# Case Study: A Two-Helix Minibinder Against Restriction Endonuclease Subunit S

The target is restriction endonuclease subunit S from Bacteria; the sequence shown may be one domain of it.

Target sequence: MGEVGEVTKLAGFEFTNYVNYSDNGNIIALRGLNVKGELDLTDVKYIDDSDFSKLSRSKLFIDDMLFTYVGTVGNVALIPENDKYYLAPNVARIRFKNKDFILPRFAFYYFQTNYFLNKQMGKYLSSSSMKNLTMENIRKFQIPIPPLDTQAKIVAILDKFDTLTQSISDGLPHEIELRQKQYEYYREILLSF

Starting minibinder: MTKEDIKEILEMMEEIMPDMEKLFVSAIGGEFDEEELEKLESKIDELKKFLKYAMKKEEKEED

The two are predicted to dock like this:
């Protein structure tokens, strides 16, 4: 992983000393609770009144990948746009070095597969005390690098199927709890290959 | 959408999942199979068509 991407976390003082949290604004500091296989913006903290001249290391750009390493470990999300998101402590950022070599969306889907989770995450989760990863642990994760057009074809079909599952969810009556549970089950299976 | 339609949708999704896993594992092992990709795309397109049919059928019955 460290060979294809820069893995970074913040020291607490790099962020806490320069940030003012608020419940309203436009610029969001992303925490671990916002990373759930996609970006979850239902509970966000804004940082609009902060000293941004001191926050350049925490600024997030499109296709940066977040990786949770504290508490619930191994959740990922991609940054969808520039100039809106900053990295808070306790979430790692992976920034890909060369998009001509690896597509961020291919890596994003790979880290959600049971293939990755069982083969590489299992050894970090087998300890009774293990709820935290180090940046060095994350850098040592292996990711396959098939040809770029193969990566693109896999991403395209996974995106197509993910879009279809959202359409199925939108077509089900929300008041029918059993149908909602069936949808959540199939979405979980889709991401667990 | 009827209960039978929902059951068919879920069955079609269950048929797709093993094929997606096989394709991904094959690509990782260096033997990406274009024919398996095309089969998988066809199954996804058939599910999409059935979903569209199931949603239109419910609209028709309400009229």
């Amino acid at each position: 992983m460290g060979e294809v991407g820069e893995v970074t976390k913040l020291a607490g003082f790099e962020f806490t000393n320069y940030v003012n949290y608020s419940d309203n604004g436009n610029i969001i500091a992303l925490r671990g609770l916002n990373v759930k296989g996609e970006l979850d913006l239902t509970d966000v903290k804004y940082i609009d009144d902060s000293d941004f001249s001191k926050l350049s290391r925490s600024k997030l750009f499109i296709d940066d990948m977040l990786f949770t390493y504290v508490g619930t470990v191994g959740n990922v999300a991609l940054i969808p746009e520039n100039d809106k998101y900053y990295l808070a402590p306790n979430v790692a950022r992976i920034r890909f070095k060369n998009k001509d070599f690896i597509l961020p969306r291919f890596a994003f889907y790979y880290f959600q597969t049971n293939y990755f989770l069982n083969k590489q995450m299992g050894k970090y989760l087998s300890s009774s005390s293990m709820k935290n990863l180090t940046m060095e642990n994350i850098r040592k994760f292996q990711i396959p690098i098939p040809p770029l057009d193969t990566q693109a074809k896999i991403v395209a079909i996974l995106d197509k199927f993910d879009t279809l599952t959202q359409s199925i969810s939108d077509g089900l009556p929300h008041e029918i709890e059993l149908r909602q549970k069936q949808y959540e089950y199939y979405r979980e299976i889709l991401l667990s290959f | 959408m009827t209960k039978e339609d929902i059951k068919e949708i879920l069955e079609m999704m269950e048929e797709i999942m093993p094929d997606m896993e096989k394709l991904f594992v094959s690509a990782i092992g260096g033997e990406f199979d274009e024919e398996e990709l095309e089969k998988l795309e066809s199954k996804i397109d058939e599910l999409k068509k059935f979903l569209k049919y199931a949603m239109k059928k419910e609209e028709k019955e309400e009229d």

Every structure and every outcome described here was computed, not measured, so each reported effect on binding is a prediction.

## 1. M17R/F32I/L47Y

This candidate changed all three segments of the binder. In helix 1, M17 packed against the target's F161, I189 and L190. In the loop, F32 covered the target's T150 and K153, and in helix 2, L47 rested on the target's L164. The candidate underperformed the starting design in silico, so the start remained the running best. The model gave no reliable placement for the new side chains. One possible contribution is that I32 offers less nonpolar surface than F32 did, but the substitutions were not separated.

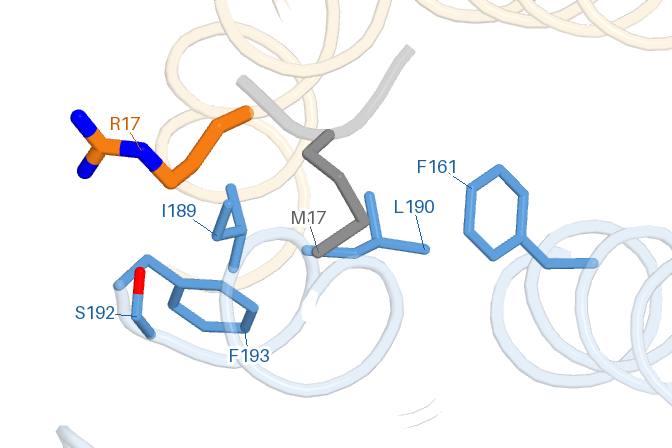
Close-up of M17R, with the old side chain gray, the new one orange and the target's F161, I189, L190, S192 and F193 blue. Each close-up shows one of several predicted models, with close polar atoms joined by dashes; only those that persist from model to model count as bonds in the text.

## 2. L10A/F32A/E34K

L10, in helix 1, packed on the target's Y186. F32 again covered T150 and K153 of the target, while E34, at the start of helix 2, formed a salt bridge with the target's K153. Predicted binding was weaker than for the running best, which was kept. No trustworthy new contacts emerged. A plausible reason is charge: K34 would repel K153 where E34 had attracted it. The two alanines also removed nonpolar surface, and the shares cannot be divided.

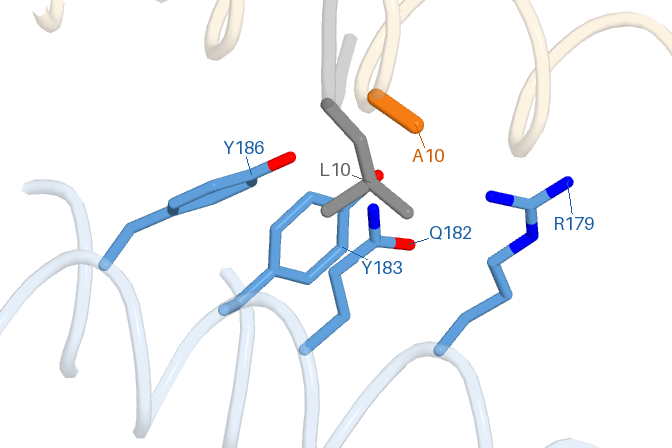
Close-up of L10A, with the target's R179, Q182, Y183 and Y186.

## 3. L10I/E34Q

The same helix 1 and helix 2 positions changed more gently here. L10 touched the target's Y186, and E34 was paired with the target's K153. The candidate scored below the running best in silico and was set aside. Its side chains could not be placed with confidence. L10I preserves nonpolar character, whereas Q34 is neutral and cannot form a salt bridge with K153; that loss may explain the result, though the pair was tried only together.

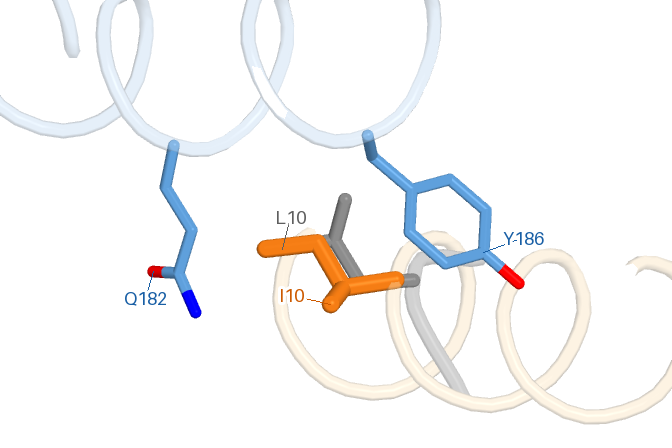
Close-up of L10I, with the target's Q182 and Y186.

## 4. F24K/E34R

F24 sat in the middle of helix 1, surrounded by the target's F106, Y110, T113, I154, L158 and F193. E34 held its salt bridge to the target's K153. Together the substitutions were predicted to be severely damaging, and the running best did not change. The modelled interface was too uncertain to show where K24 and R34 settled. The likely reason is that a charged side chain is poorly suited to F24's largely nonpolar, aromatic surroundings, with R34 adding like charge near K153.

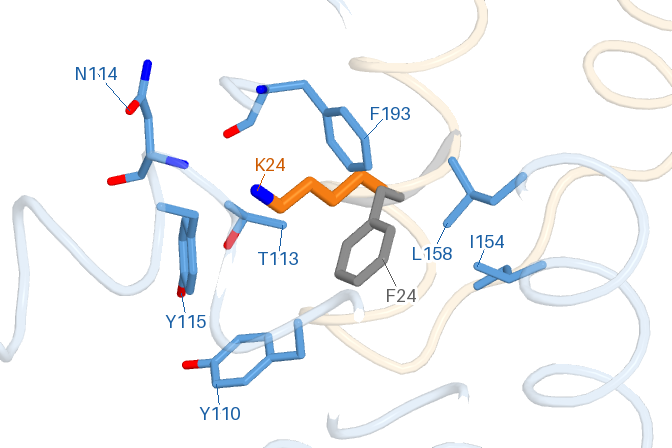
Close-up of F24K, the variant laid onto the earlier design's pose, with the target's Y110, T113, N114, Y115, I154, L158 and F193.

## 5. M13F/M20F

Both substitutions lay in helix 1. M13 packed on the target's I168 and Y186, and M20 on the target's L158 and F161. This candidate fell far below the running best in silico and was not carried forward. Neither phenylalanine had a dependable modelled position. Both changes keep the surface nonpolar, so polarity is not the issue; the rigid rings may simply fit less well than flexible methionines.

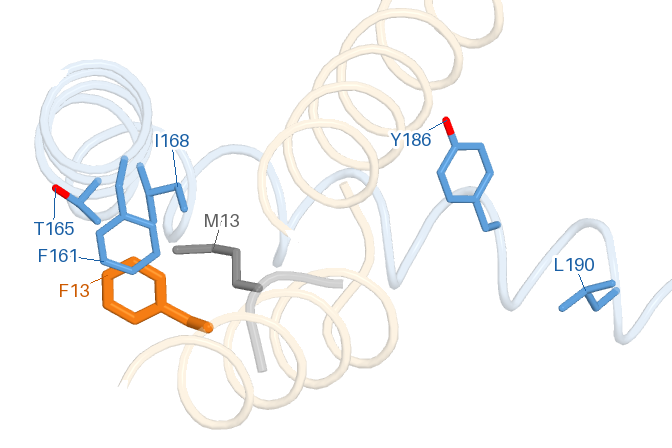
Close-up of M13F, with the target's F161, T165, I168, Y186 and L190.

## 6. A27L/I44V

In helix 1, A27 made a small contact with the target's I154. In helix 2, I44 packed on the target's I157 and F161. The candidate outperformed the starting design in silico and became the running best. L27 now reached the target's F106, P144 and P146 as well as I154, while V44 packed on K160 and F161. The larger nonpolar side chain at position 27 probably helped by covering more of this greasy patch, although I44V was not tested apart from it.

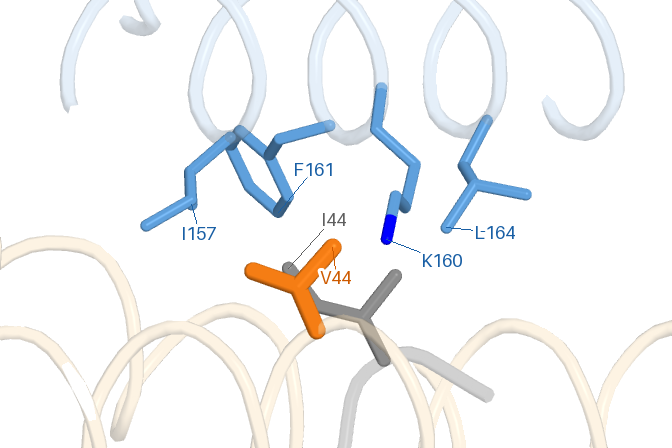
Close-up of I44V, with the target's I157, K160, F161 and L164.

## 7. K3R/L40V/M55D

K3, near the start of helix 1, had no lasting contact with the target. In helix 2, L40 packed on the target's I157, and M55 only brushed the target's G171. Predicted binding was much weaker, leaving the running best in place. The new residues had no well-defined contacts. V40 is smaller than leucine and may have covered I157 less well, but the contacts lost seem too modest to account for so large a drop.

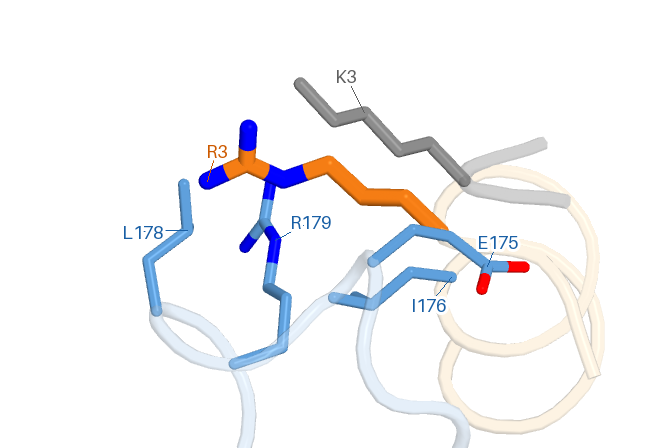
Close-up of K3R, the variant laid onto the earlier design's pose, with the target's E175, I176, L178 and R179.

## 8. L27I/L47S/K48L

L27 in helix 1 packed on the target's F106, P144, P146 and I154. In helix 2, L47 touched the target's F161 and L164, and its neighbor K48 touched L164. The candidate scored below the running best in silico, which stood. The binder shifted in the model: I27 kept only I154, S47 kept only L164, and L48 reached K160, T163 and L164. Binder residue E21 also lost its hydrogen bond to the backbone of the target's N114. The thinner nonpolar cover from I27 and S47 may have outweighed what L48 gained.

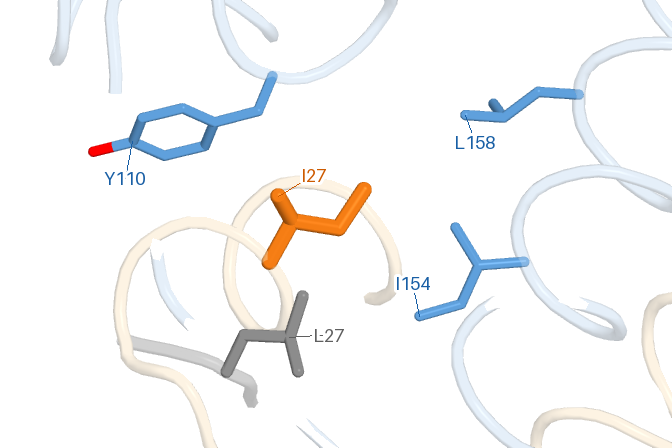
Close-up of L27I, the old binder laid onto the new pose, with the target's Y110, I154 and L158.

## 9. T2V/E14W

T2, in the loop before helix 1, and E14, within that helix, both lacked steady target contacts in the running best. The substitutions were predicted to be tolerated: the candidate came out about level and was not adopted. V2 still touched nothing consistently, but W14 packed on the target's Y186, I189 and L190. Tryptophan's large aromatic surface readily explains the new contacts, yet they brought no predicted gain.

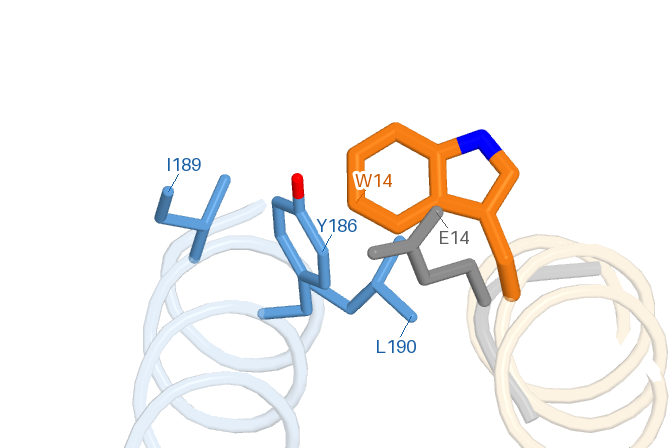
Close-up of E14W, with the target's Y186, I189 and L190.

## 10. E21S/I28E

E21 in helix 1 packed on the target's T113, N114 and Y115, and its side chain hydrogen-bonded to the backbone of N114 and Y115. Farther along the helix, I28 packed on the target's Y115 and P144. The pair was predicted to be damaging, so the running best was retained. S21 merely grazed the target's F193; E28 gained a hydrogen bond to Y110 and still packed on Y115, but lost P144. The short serine's loss of the backbone hydrogen bonds is a likely cause, with E28's charge another possibility.

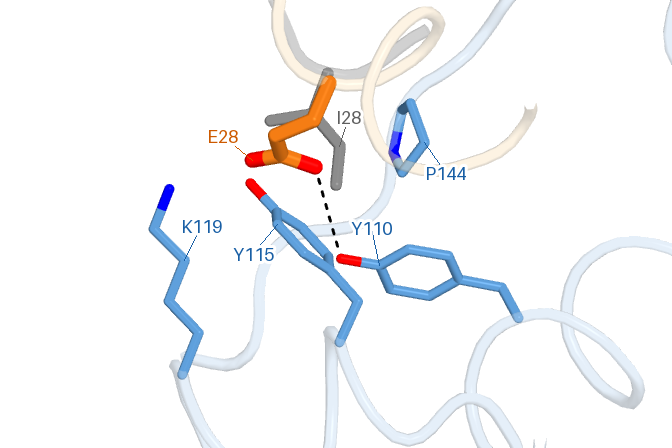
Close-up of I28E, with the target's Y110, Y115, K119 and P144.

## 11. I6Y/E21N

I6, toward the start of helix 1, packed on the target's I176, R179 and Y183. E21 kept its hydrogen bonds to the backbone of the target's N114 and Y115. This candidate underperformed by a wide margin in silico and was dropped. Neither new side chain could be located reliably. N21 is shorter than glutamate and uncharged, so it may not have replaced E21's contacts, while bulky Y6 may have fitted poorly; the data do not separate them.

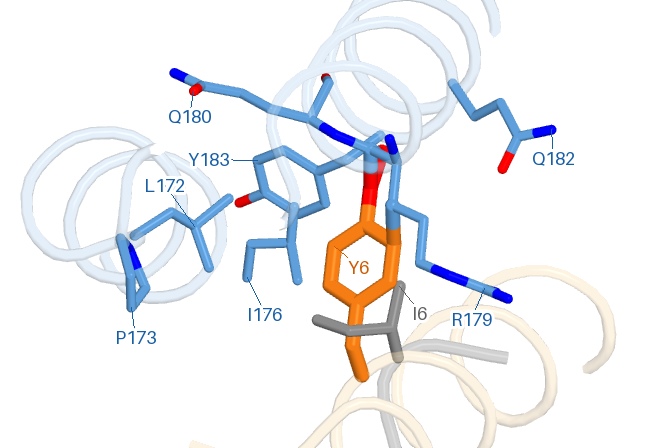
Close-up of I6Y, with the target's L172, P173, I176, R179, Q180, Q182 and Y183.

## 12. K3R/E11R

Both helix 1 residues, K3 and E11, lacked a steady target contact. Predicted binding was stronger, and this candidate became the running best. R3 packed on the target's R179 despite the like charge, and R11 still touched nothing steadily. Elsewhere, binder M13 gained the target's L190 and M17 gained I189. These contacts do not clearly explain the improvement. K3R had also been part of the much weaker candidate with L40V and M55D, so its effect cannot be read alone.

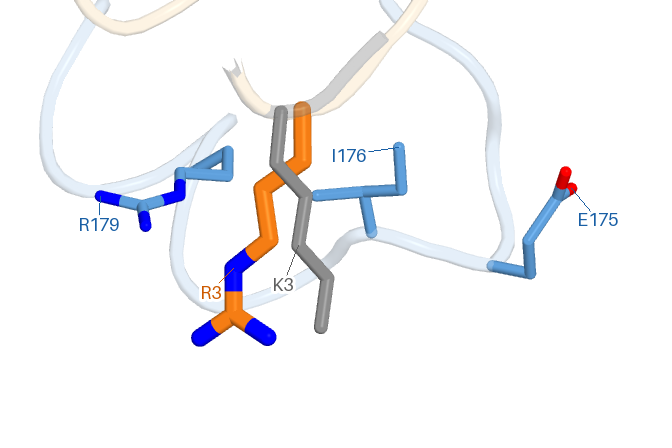
Close-up of K3R, with the target's E175, I176 and R179.

## 13. L27D/E34L

L27 in helix 1 packed on the target's F106, P144 and P146, while E34 in helix 2 held its salt bridge to the target's K153. The candidate scored far below the running best in silico, and nothing was carried forward. The new side chains had no settled modelled contacts. The probable reason is a double mismatch: D27 brings charge to a nonpolar patch, and L34 removes the charge that paired with K153.

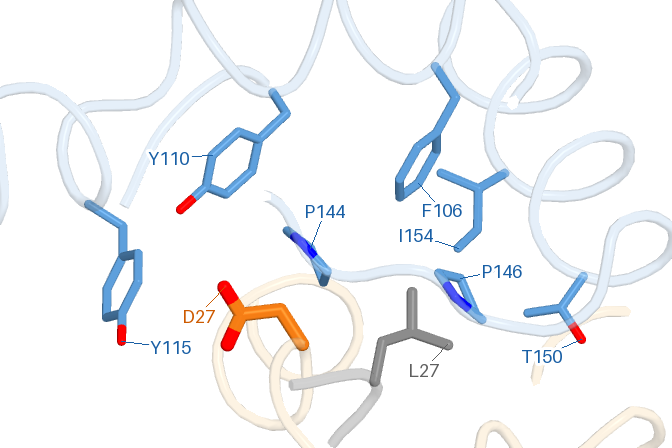
Close-up of L27D, with the target's F106, Y110, Y115, P144, P146, T150 and I154.

## 14. E21Y/F32H/L47G

In helix 1, E21 hydrogen-bonded to the backbone of the target's N114 and Y115. F32 in the loop packed on the target's T150, and L47 in helix 2 on the target's F161 and L164. The combination was predicted to be highly damaging, and the running best survived. No new contact could be assigned with confidence. Each substitution gave something up: Y21 lacks glutamate's carboxylate, H32 is more polar than phenylalanine, and G47 has no side chain to cover F161 and L164.

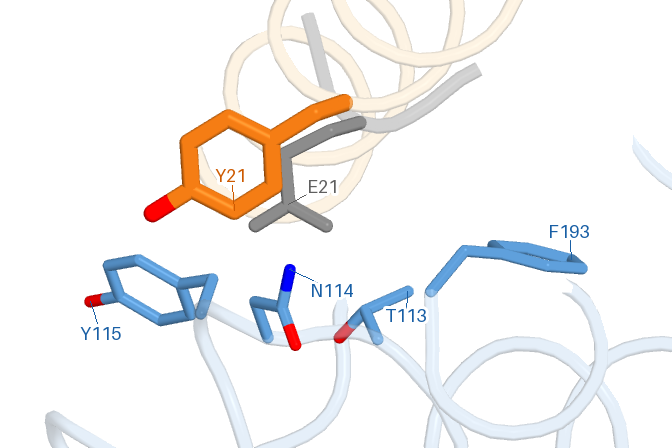
Close-up of E21Y, the variant laid onto the earlier design's pose, with the target's T113, N114, Y115 and F193.

## 15. E14G/M20I/L47Y

E14 in helix 1 hydrogen-bonded to the target's Y186. M20, in the same helix, packed on the target's L158, F161 and F193, and L47 in helix 2 on the target's F161 and L164. The candidate outperformed the running best in silico and replaced it. G14 had no steady contact, and I20 kept L158 and F161. Y47 retained both of leucine's contacts and added a hydrogen bond to T165, a plausible source of the gain, since tyrosine combines an aromatic ring with a polar hydroxyl. L47Y had earlier appeared in a weaker candidate, so its partners matter.

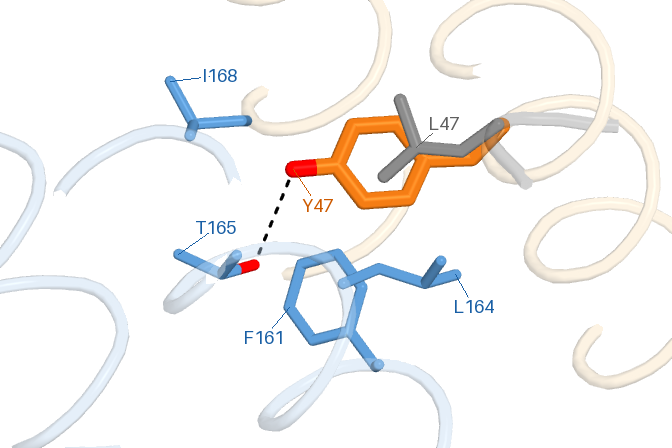
Close-up of L47Y, with the target's F161, L164, T165 and I168.

## 16. M17R/P18E/I28M

All three positions lay in helix 1. M17 packed on the target's F161, P18 had no steady contact, and I28 packed on the target's Y115 and P144. The substitutions together were predicted to be advantageous, making this candidate the running best. R17 still packed on F161, and E18 remained without a steady contact. M28 kept Y115 and P144 while adding Y110, Q142 and I143. Methionine's longer, flexible side chain probably helped it reach them, though the gain belongs to the set.

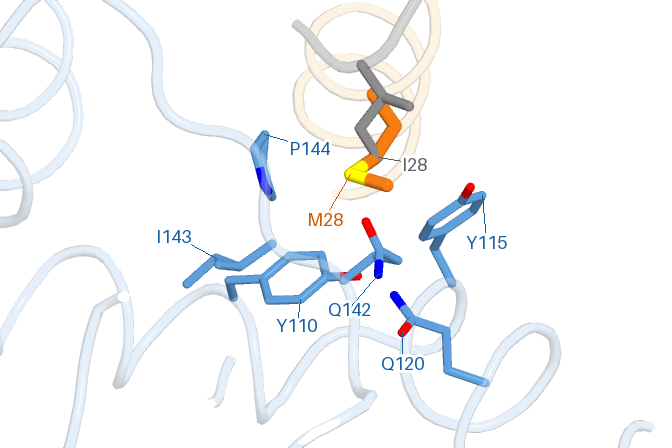
Close-up of I28M, with the target's Y110, Y115, Q120, Q142, I143 and P144.

## The overall best design

The last candidate was the overall best, with far stronger predicted binding than the starting design. It carries K3R, E11R, E14G, M17R, P18E, M20I, A27L, I28M, I44V and L47Y.

Final sequence: MTREDIKEILRMMGEIREDIEKLFVSLMGGEFDEEELEKLESKVDEYKKFLKYAMKKEEKEED

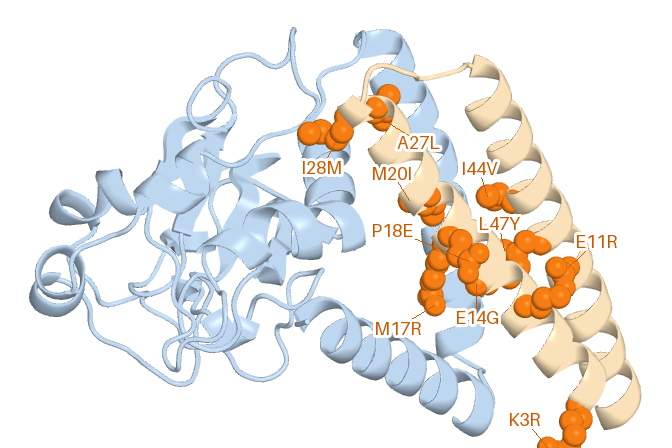
The whole final complex, with the target pale blue, the binder pale orange and the side chains that differ from the start shown as orange spheres.

## What this target wants from a binder

The predictions favor a nonpolar helix 1 face against the target's F106, Y110, L158 and F161. F24 is best left as a large aromatic, and position 27 favors leucine; isoleucine and aspartate there both accompanied losses. Position 28 appears to suit methionine, and position 20 accepts isoleucine, whereas phenylalanine at 20 came with a large drop.

Polar contacts need matching chemistry. E21 should probably stay: serine, asparagine and tyrosine each appeared in weaker candidates. E34 likewise favors a negative charge facing the target's K153, since every replacement lacked one and every candidate carrying one scored lower.

In the loop, F32 is the safest choice, as isoleucine, alanine and histidine all came with losses. In helix 2, L37 and L40 supply nonpolar cover for the target's I157, and position 47 favors tyrosine in the final setting, against the target's F161, L164 and T165. Serine and glycine there accompanied losses.

The main things to avoid are charge in the nonpolar patches, positive charge near K153, and shrinking side chains that cover the target. Most substitutions were tested in groups, so these are leanings rather than isolated effects. M17R, K3R and L47Y each appeared in both weaker and stronger candidates, a reminder to judge a substitution in its context.